Minibinder design against a YCII-related domain-containing protein

Target sequence: MRYMLILHADEVAGAAIPPEQMKAAMDQMGAYAQALEKAGAFIATEALDFAAKGSLVSVRDGETQVQDGPFVESREQFGGYFIIEAANEDEARQWAARCPAAFWGTIEVRRIRDRSEY

Starting binder sequence: NSLDSAAFTLSLALNNLYNGAAAETGSLSAALEAIESLDLSQKREILKKAYEGMGVKKEEAEKLAEKVPEEEIVETANDYKDKMEKIVKSQ

Structure prediction before any mutation:
């Protein structure tokens, strides 16, 4: 089964981190991705720009509406993800607990639906 | 903010070691054993190397790591080990 590990972090605190500390954190994230690859569990990862730099797009009564992000007012914002292969949610939560980003933020664990389920 | 606390720094460094050991051995039990086998001197060396990775010069990193009370190092490592044991036991 596929799971998305959704990384939420305090973007204000993150922007204040010295460059050397940020590099060390990113190196640890790289080692984590390598652990996923060696286990055969790695599918994808991406880091996102700050939520406030994003756009929110909707269509109402035939009209396109565009607003600046973030979508929700929250201390922690969605800033990146992993997509992993895991046998069940318990295994996916174990991978989430091993993620370095869990130490400075929160990881939301969501199962990715198989196409046969819709 | 506890992001640069010694407990936070050591916990993250132990997590990096655990992930590396698990990747190399293919075994979460072996990775946990690697963490459990560390003595106090080895934990201080890990903390020193973590400070160096954050850009702290070697001499300063050694002083920072030596300043951390033994009891804080032991408690931090035990808390980390307990969390990882739950992961191993759910296999």
């Amino acid at each position: 089964m596929r799971y998305m590990l959704i990384l939420h972090a305090d973007e204000v605190a993150g922007a204040a981190i010295p460059p050397e500390q940020m590099k060390a954190a990113m190196d640890q994230m790289g080692a984590y991705a390598q652990a996923l690859e060696k286990a055969g569990a790695f599918i994808a990862t991406e880091a996102l720009d700050f939520a406030a730099k994003g756009s929110l797009v909707s269509v109402r009564d035939g009209e396109t509406q565009v607003q600046d992000g973030p979508f929700v007012e929250s201390r922690e914002q969605f800033g990146g993800y992993f997509i992993i292969e895991a046998a069940n949610e318990d295994e996916a939560r174990q991978w989430a607990a091993r993620c370095p980003a869990a130490f400075w933020g929160t990881i939301e664990v969501r199962r990715i639906r198989d196409r046969s389920e819709y | 903010n506890s992001l640069d606390s010694a407990a936070f720094t050591l916990s993250l460094a132990l997590n990096n070691l655990y992930n590396g050991a698990a990747a190399e051995t293919g075994s979460l039990s072996a990775a946990l054993e690697a963490i459990e086998s560390l003595d106090l001197s080895q934990k201080r060396e890990i903390l020193k190397k973590a400070y160096e990775g954050m850009g702290v010069k070697k001499e300063e990193a050694e002083k920072l790591a030596e300043k951390v009370p033994e009891e804080e190092i032991v408690e931090t490592a035990n808390d980390y080990k307990d969390k990882m044991e739950k992961i191993v036991k759910s296999q």

All structures and effects described here were predicted, and none was measured.

1. N16H+Y18M was predicted to boost binding over the starting binder and became the working design. In the binder's first helix, H16 rested against target Q28, which N16 had only grazed, while M18 gave up the tyrosine's contact with target R98. Binder N19 gained contacts with target A31 and Y32, and binder A23 with target Q34, although binder S11 left target F103. A better seating of the helix may explain the gain, but neither edit was tested alone.

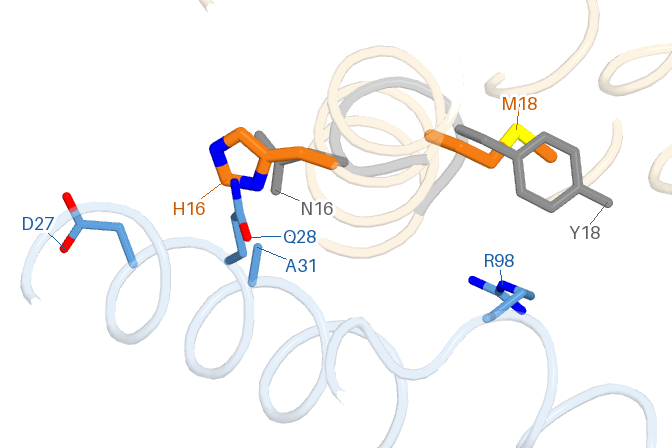
N16H+Y18M beside target D27, Q28, A31 and R98, with old side chains in gray, new ones in orange and target residues in blue. Only one of the repeated predictions is pictured each time, with dashes for its possible hydrogen bonds; some don't hold up in repeat predictions, and the text doesn't count them.

2. With E24D+S90T, computed binding went down sharply from the working design. Binder E24, in helix 1, had lightly touched target K38, and binder S90, in helix 5, had hydrogen-bonded to target Q94. The new design could not be placed reliably on the target, so the cost of these conservative edits went unexplained.

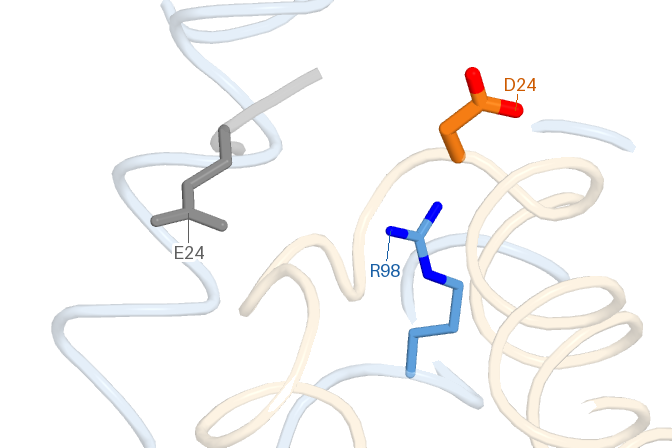
E24D overlaid on the earlier design's pose, with target R98.

3. A22V+G53K was predicted to diminish binding. V22 in helix 1 lost alanine's faint contacts with target A35 and K38, and K53 in helix 3 lost glycine's with target Q21. Neither larger side chain made a firm contact in return.

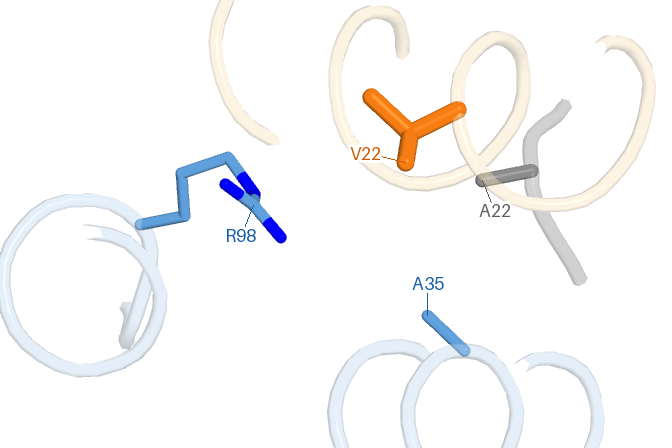
A22V with target A35 and R98.

4. L3P+F8Y was predicted to be helpful, and both edits were kept. P3, in the binder's opening loop, dropped a marginal contact with target W104, while Y8 in helix 1 lay against target F103 as phenylalanine had. The aromatic pairing survived, but the contacts did not account for the gain.

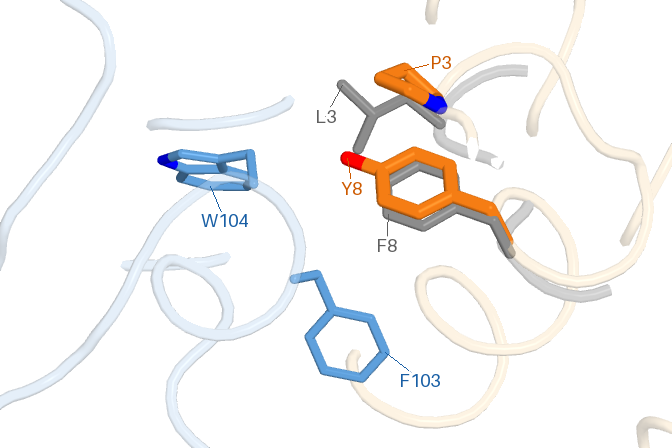
L3P+F8Y with target F103 and W104.

5. Computed binding went up with L28Y+L40I, and both edits joined the working design. In helix 2, L28 had only brushed target R98, whereas Y28 lay against both W95 and R98 of the target. Binder position 40, in helix 3, had no lasting target contact before or after. Tyrosine was therefore the likelier contributor, since its ring suits both tryptophan and the flat end of arginine. The gain came although target R98 lost its packing with binder N15 and M84 and its side-chain hydrogen bond with binder N19.

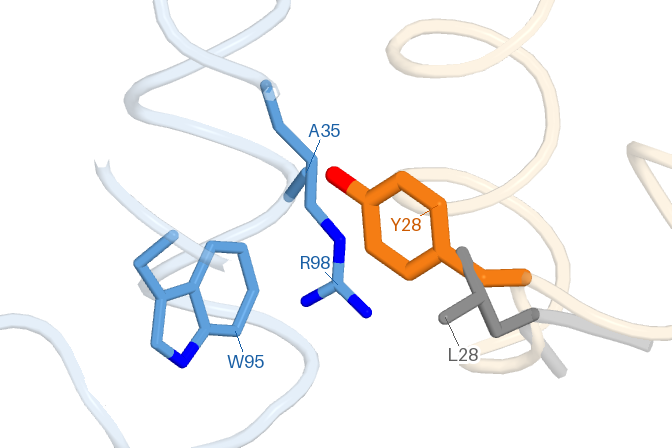
L28Y with target A35, W95 and R98.

6. N19G+A23L was predicted to be very harmful. Binder N19 had contacted target A31 and Y32 and hydrogen-bonded to the backbone of target R98, while binder A23 had sat against target Q34 and A35. No trustworthy bound arrangement emerged. Glycine has no side chain to make that bond and tends to weaken helices, which may have contributed.

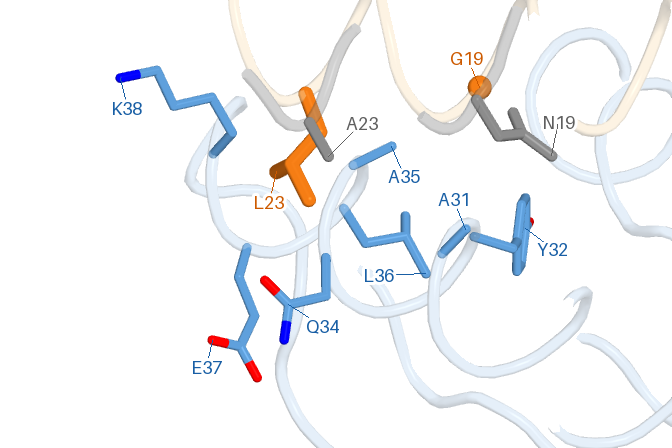
N19G+A23L overlaid on the earlier design's pose, with target A31, Y32, Q34, A35 and K38.

7. H16Q+A22E was predicted to diminish binding greatly. Q16 still met target Q28, and E22 contacted target A35 and formed a salt bridge with target R98. Binder Y8 and N19 also gained hydrogen bonds. However, binder L12 came away from target Q28, P100 and W104, suggesting that the new polar contacts did not repay the lost, largely hydrophobic packing.

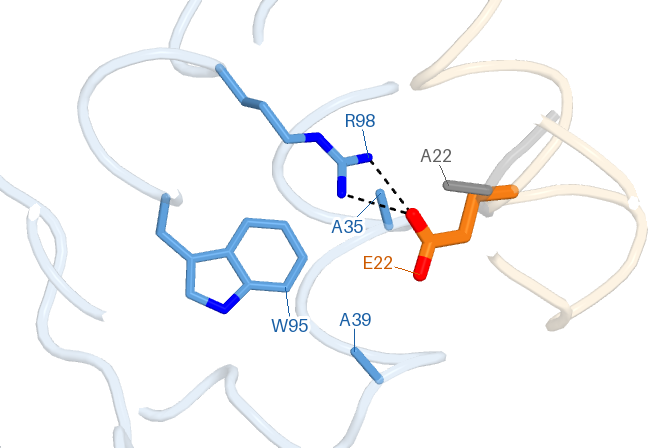
A22E with target A35, A39, W95 and R98.

8. H16D+G26Y sent computed binding far down. Binder H16 had rested on target Q28, and binder G26, in a loop, had skimmed target K38. The new complex was too uncertain to interpret. One possibility is that aspartate was repelled by nearby target D27.

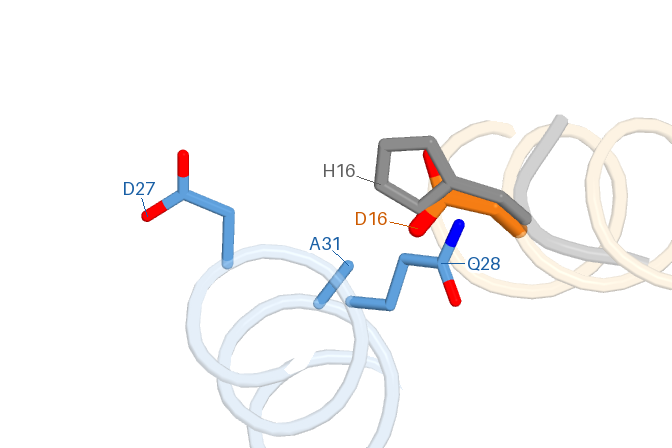
H16D with target D27, Q28 and A31.

9. L12Y+M18H was predicted to be strongly harmful. Y12 retained leucine's contacts with target Q28, P100, F103 and W104 and added a hydrogen bond to that glutamine, while H18 lost only a faint touch on target R98. Further contacts appeared elsewhere, so the interface offered no clear reason for the drop.

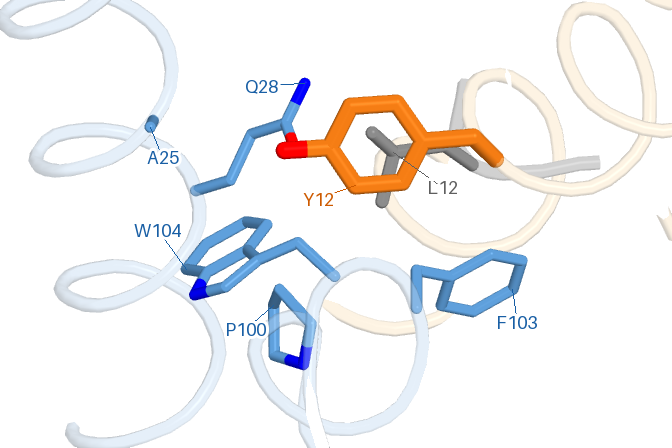
L12Y with target A25, Q28, P100, F103 and W104.

10. With L12M+A23G, computed binding went down. M12 held on to target F103 and W104 but lost target Q28 and P100, and G23 only grazed target Q34 and A35, where alanine had fitted closely. Both edits thinned the packing, suggesting that leucine's branched shape and alanine's methyl group filled useful space.

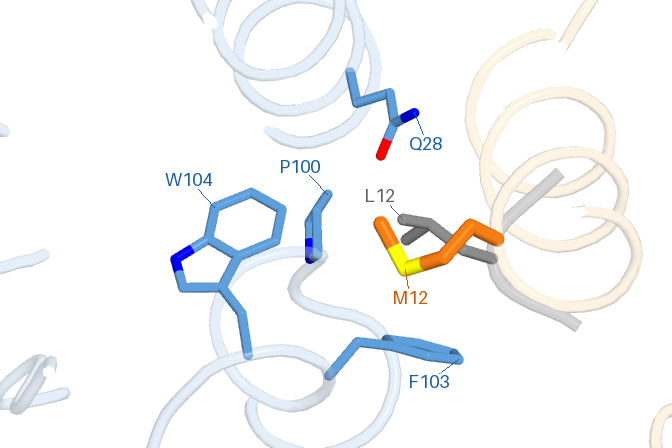
L12M with target Q28, P100, F103 and W104.

11. A23L+G55H was predicted to diminish binding severely. L23 reached target K38 as well as Q34 and A35, and H55, in a binder loop, firmed up a weak contact with target E20. Binder N19, however, lost target A31. Leucine may have been too bulky for the helix to sit as before, which would also fit design 6.

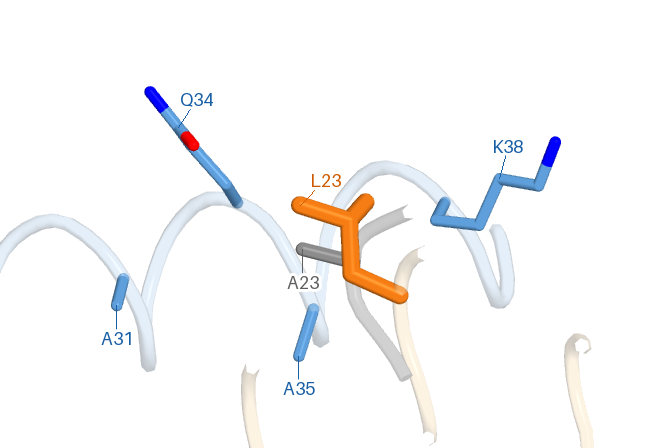
A23L with target A31, Q34, A35 and K38.

12. Computed binding went down steeply with A22G+M54L. L54, in helix 3, met target Q21 more firmly than methionine had, but G22 lost alanine's light contacts with target A35 and K38. Despite some gains elsewhere, binder A23 parted from target Q34, and binder Y28 from target W95. Glycine may have loosened the end of helix 1 and the packing around it.

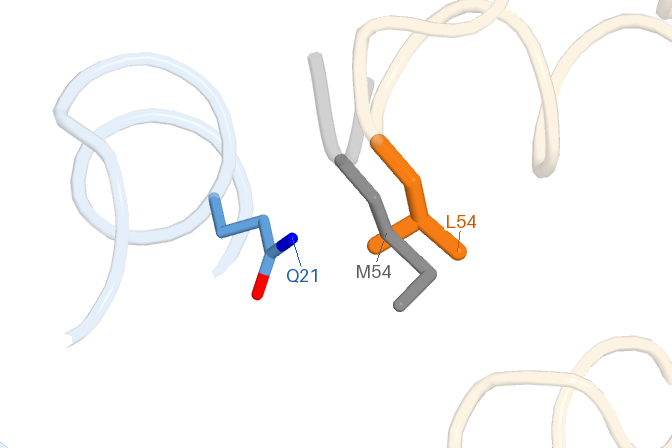
M54L with target Q21.

13. H16R+G53A was predicted to be harmful. R16 kept histidine's contact with target Q28, reached target A31 and made a salt bridge with target D27. A53 lost a faint contact with target Q21, as K53 had in design 3. The contacts gave little explanation, and a cost at binder position 53 could have masked any benefit from arginine.

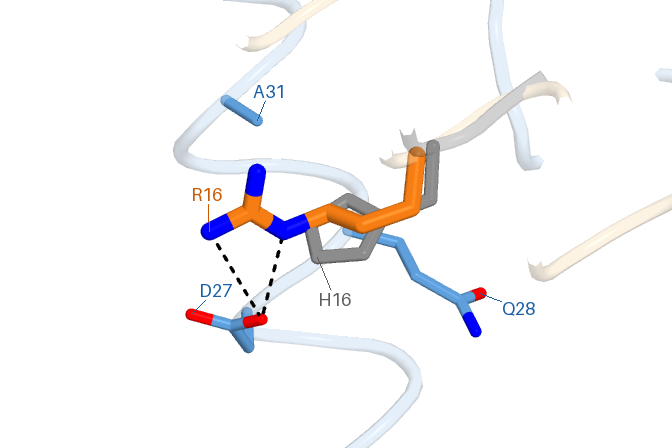
H16R with target D27, Q28 and A31.

14. Y8W+A23S was predicted to diminish binding by a large margin. W8 stayed on target F103, hydrogen-bonded to its backbone and reached target W104, while S23 kept alanine's contacts with target Q34 and A35. Nothing in these contacts explained the loss, though burying serine's polar hydroxyl might have been costly.

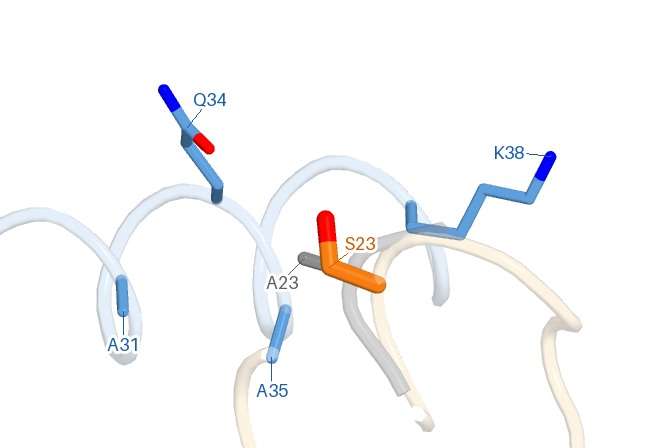
A23S with target A31, Q34, A35 and K38.

15. N19F+G55K was predicted to be highly harmful. Binder G55 had scarcely met target E20, whereas binder N19 had hydrogen-bonded to the backbone of target R98, which a phenylalanine side chain cannot do. As in design 6, the binder had no dependable placement, consistent with a need for a small polar side chain at position 19.

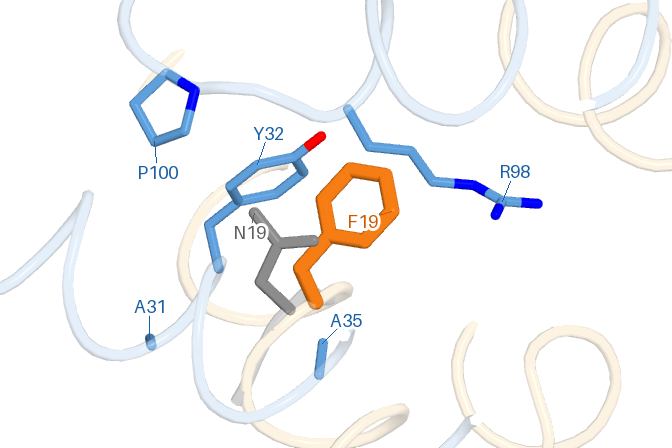
N19F overlaid on the earlier design's pose, with target A31, Y32, A35, R98 and P100.

16. With G26Y+G53S, computed binding went down heavily. Y26 settled against target K38, which glycine had only skimmed, and S53 lost the faint contact with target Q21. These changes did not explain so large a drop. Either glycine may have allowed a backbone shape or close approach that a side chain hindered.

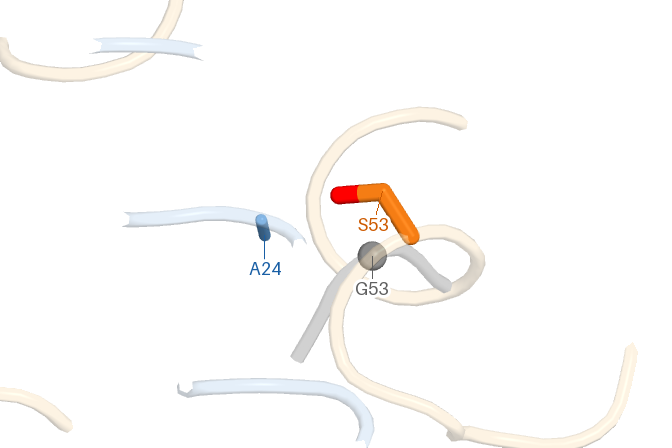
G53S with target A24.

Design 5, carrying L3P+F8Y+N16H+Y18M+L28Y+L40I, was the best overall. Its computed binding was far above that of the starting binder, and its interface was modelled with confidence.

Final binder sequence: NSPDSAAYTLSLALNHLMNGAAAETGSYSAALEAIESLDISQKREILKKAYEGMGVKKEEAEKLAEKVPEEEIVETANDYKDKMEKIVKSQ

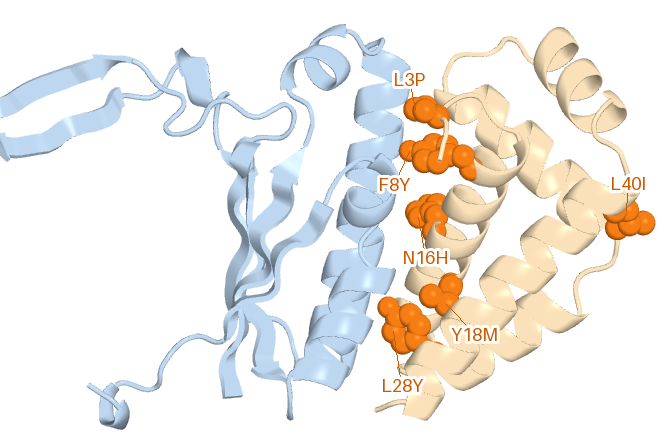
The whole final complex, with the target in pale blue, the binder in pale orange and side chains that differ from the start as orange spheres.

The predictions favored an interface carried mainly by the binder's first helix, although paired edits make each single-position preference an inference. At one end, they favored aromatic Y8 against target F103 and branched, hydrophobic L12 against target Q28, P100, F103 and W104. In the middle, the small amides of binder N15 and N19 hydrogen-bonded to the backbone of target R98, and histidine at binder position 16 lay on target Q28. At the far end, they favored small, nonpolar A23 against target Q34 and A35. Beyond that helix, the ring of binder Y28 covered target W95 and R98, and binder I87 met target Q94 through packing and a backbone hydrogen bond.

The predictions disfavored designs that replaced binder L12, H16 or N19, made binder A22 or A23 larger or smaller, or put side chains on binder G26, G53 or G55. Even the conservative E24D+S90T fared badly. Extra salt bridges, hydrogen bonds or bulk were not enough to raise computed binding in several designs, so an added contact was a poor guide by itself.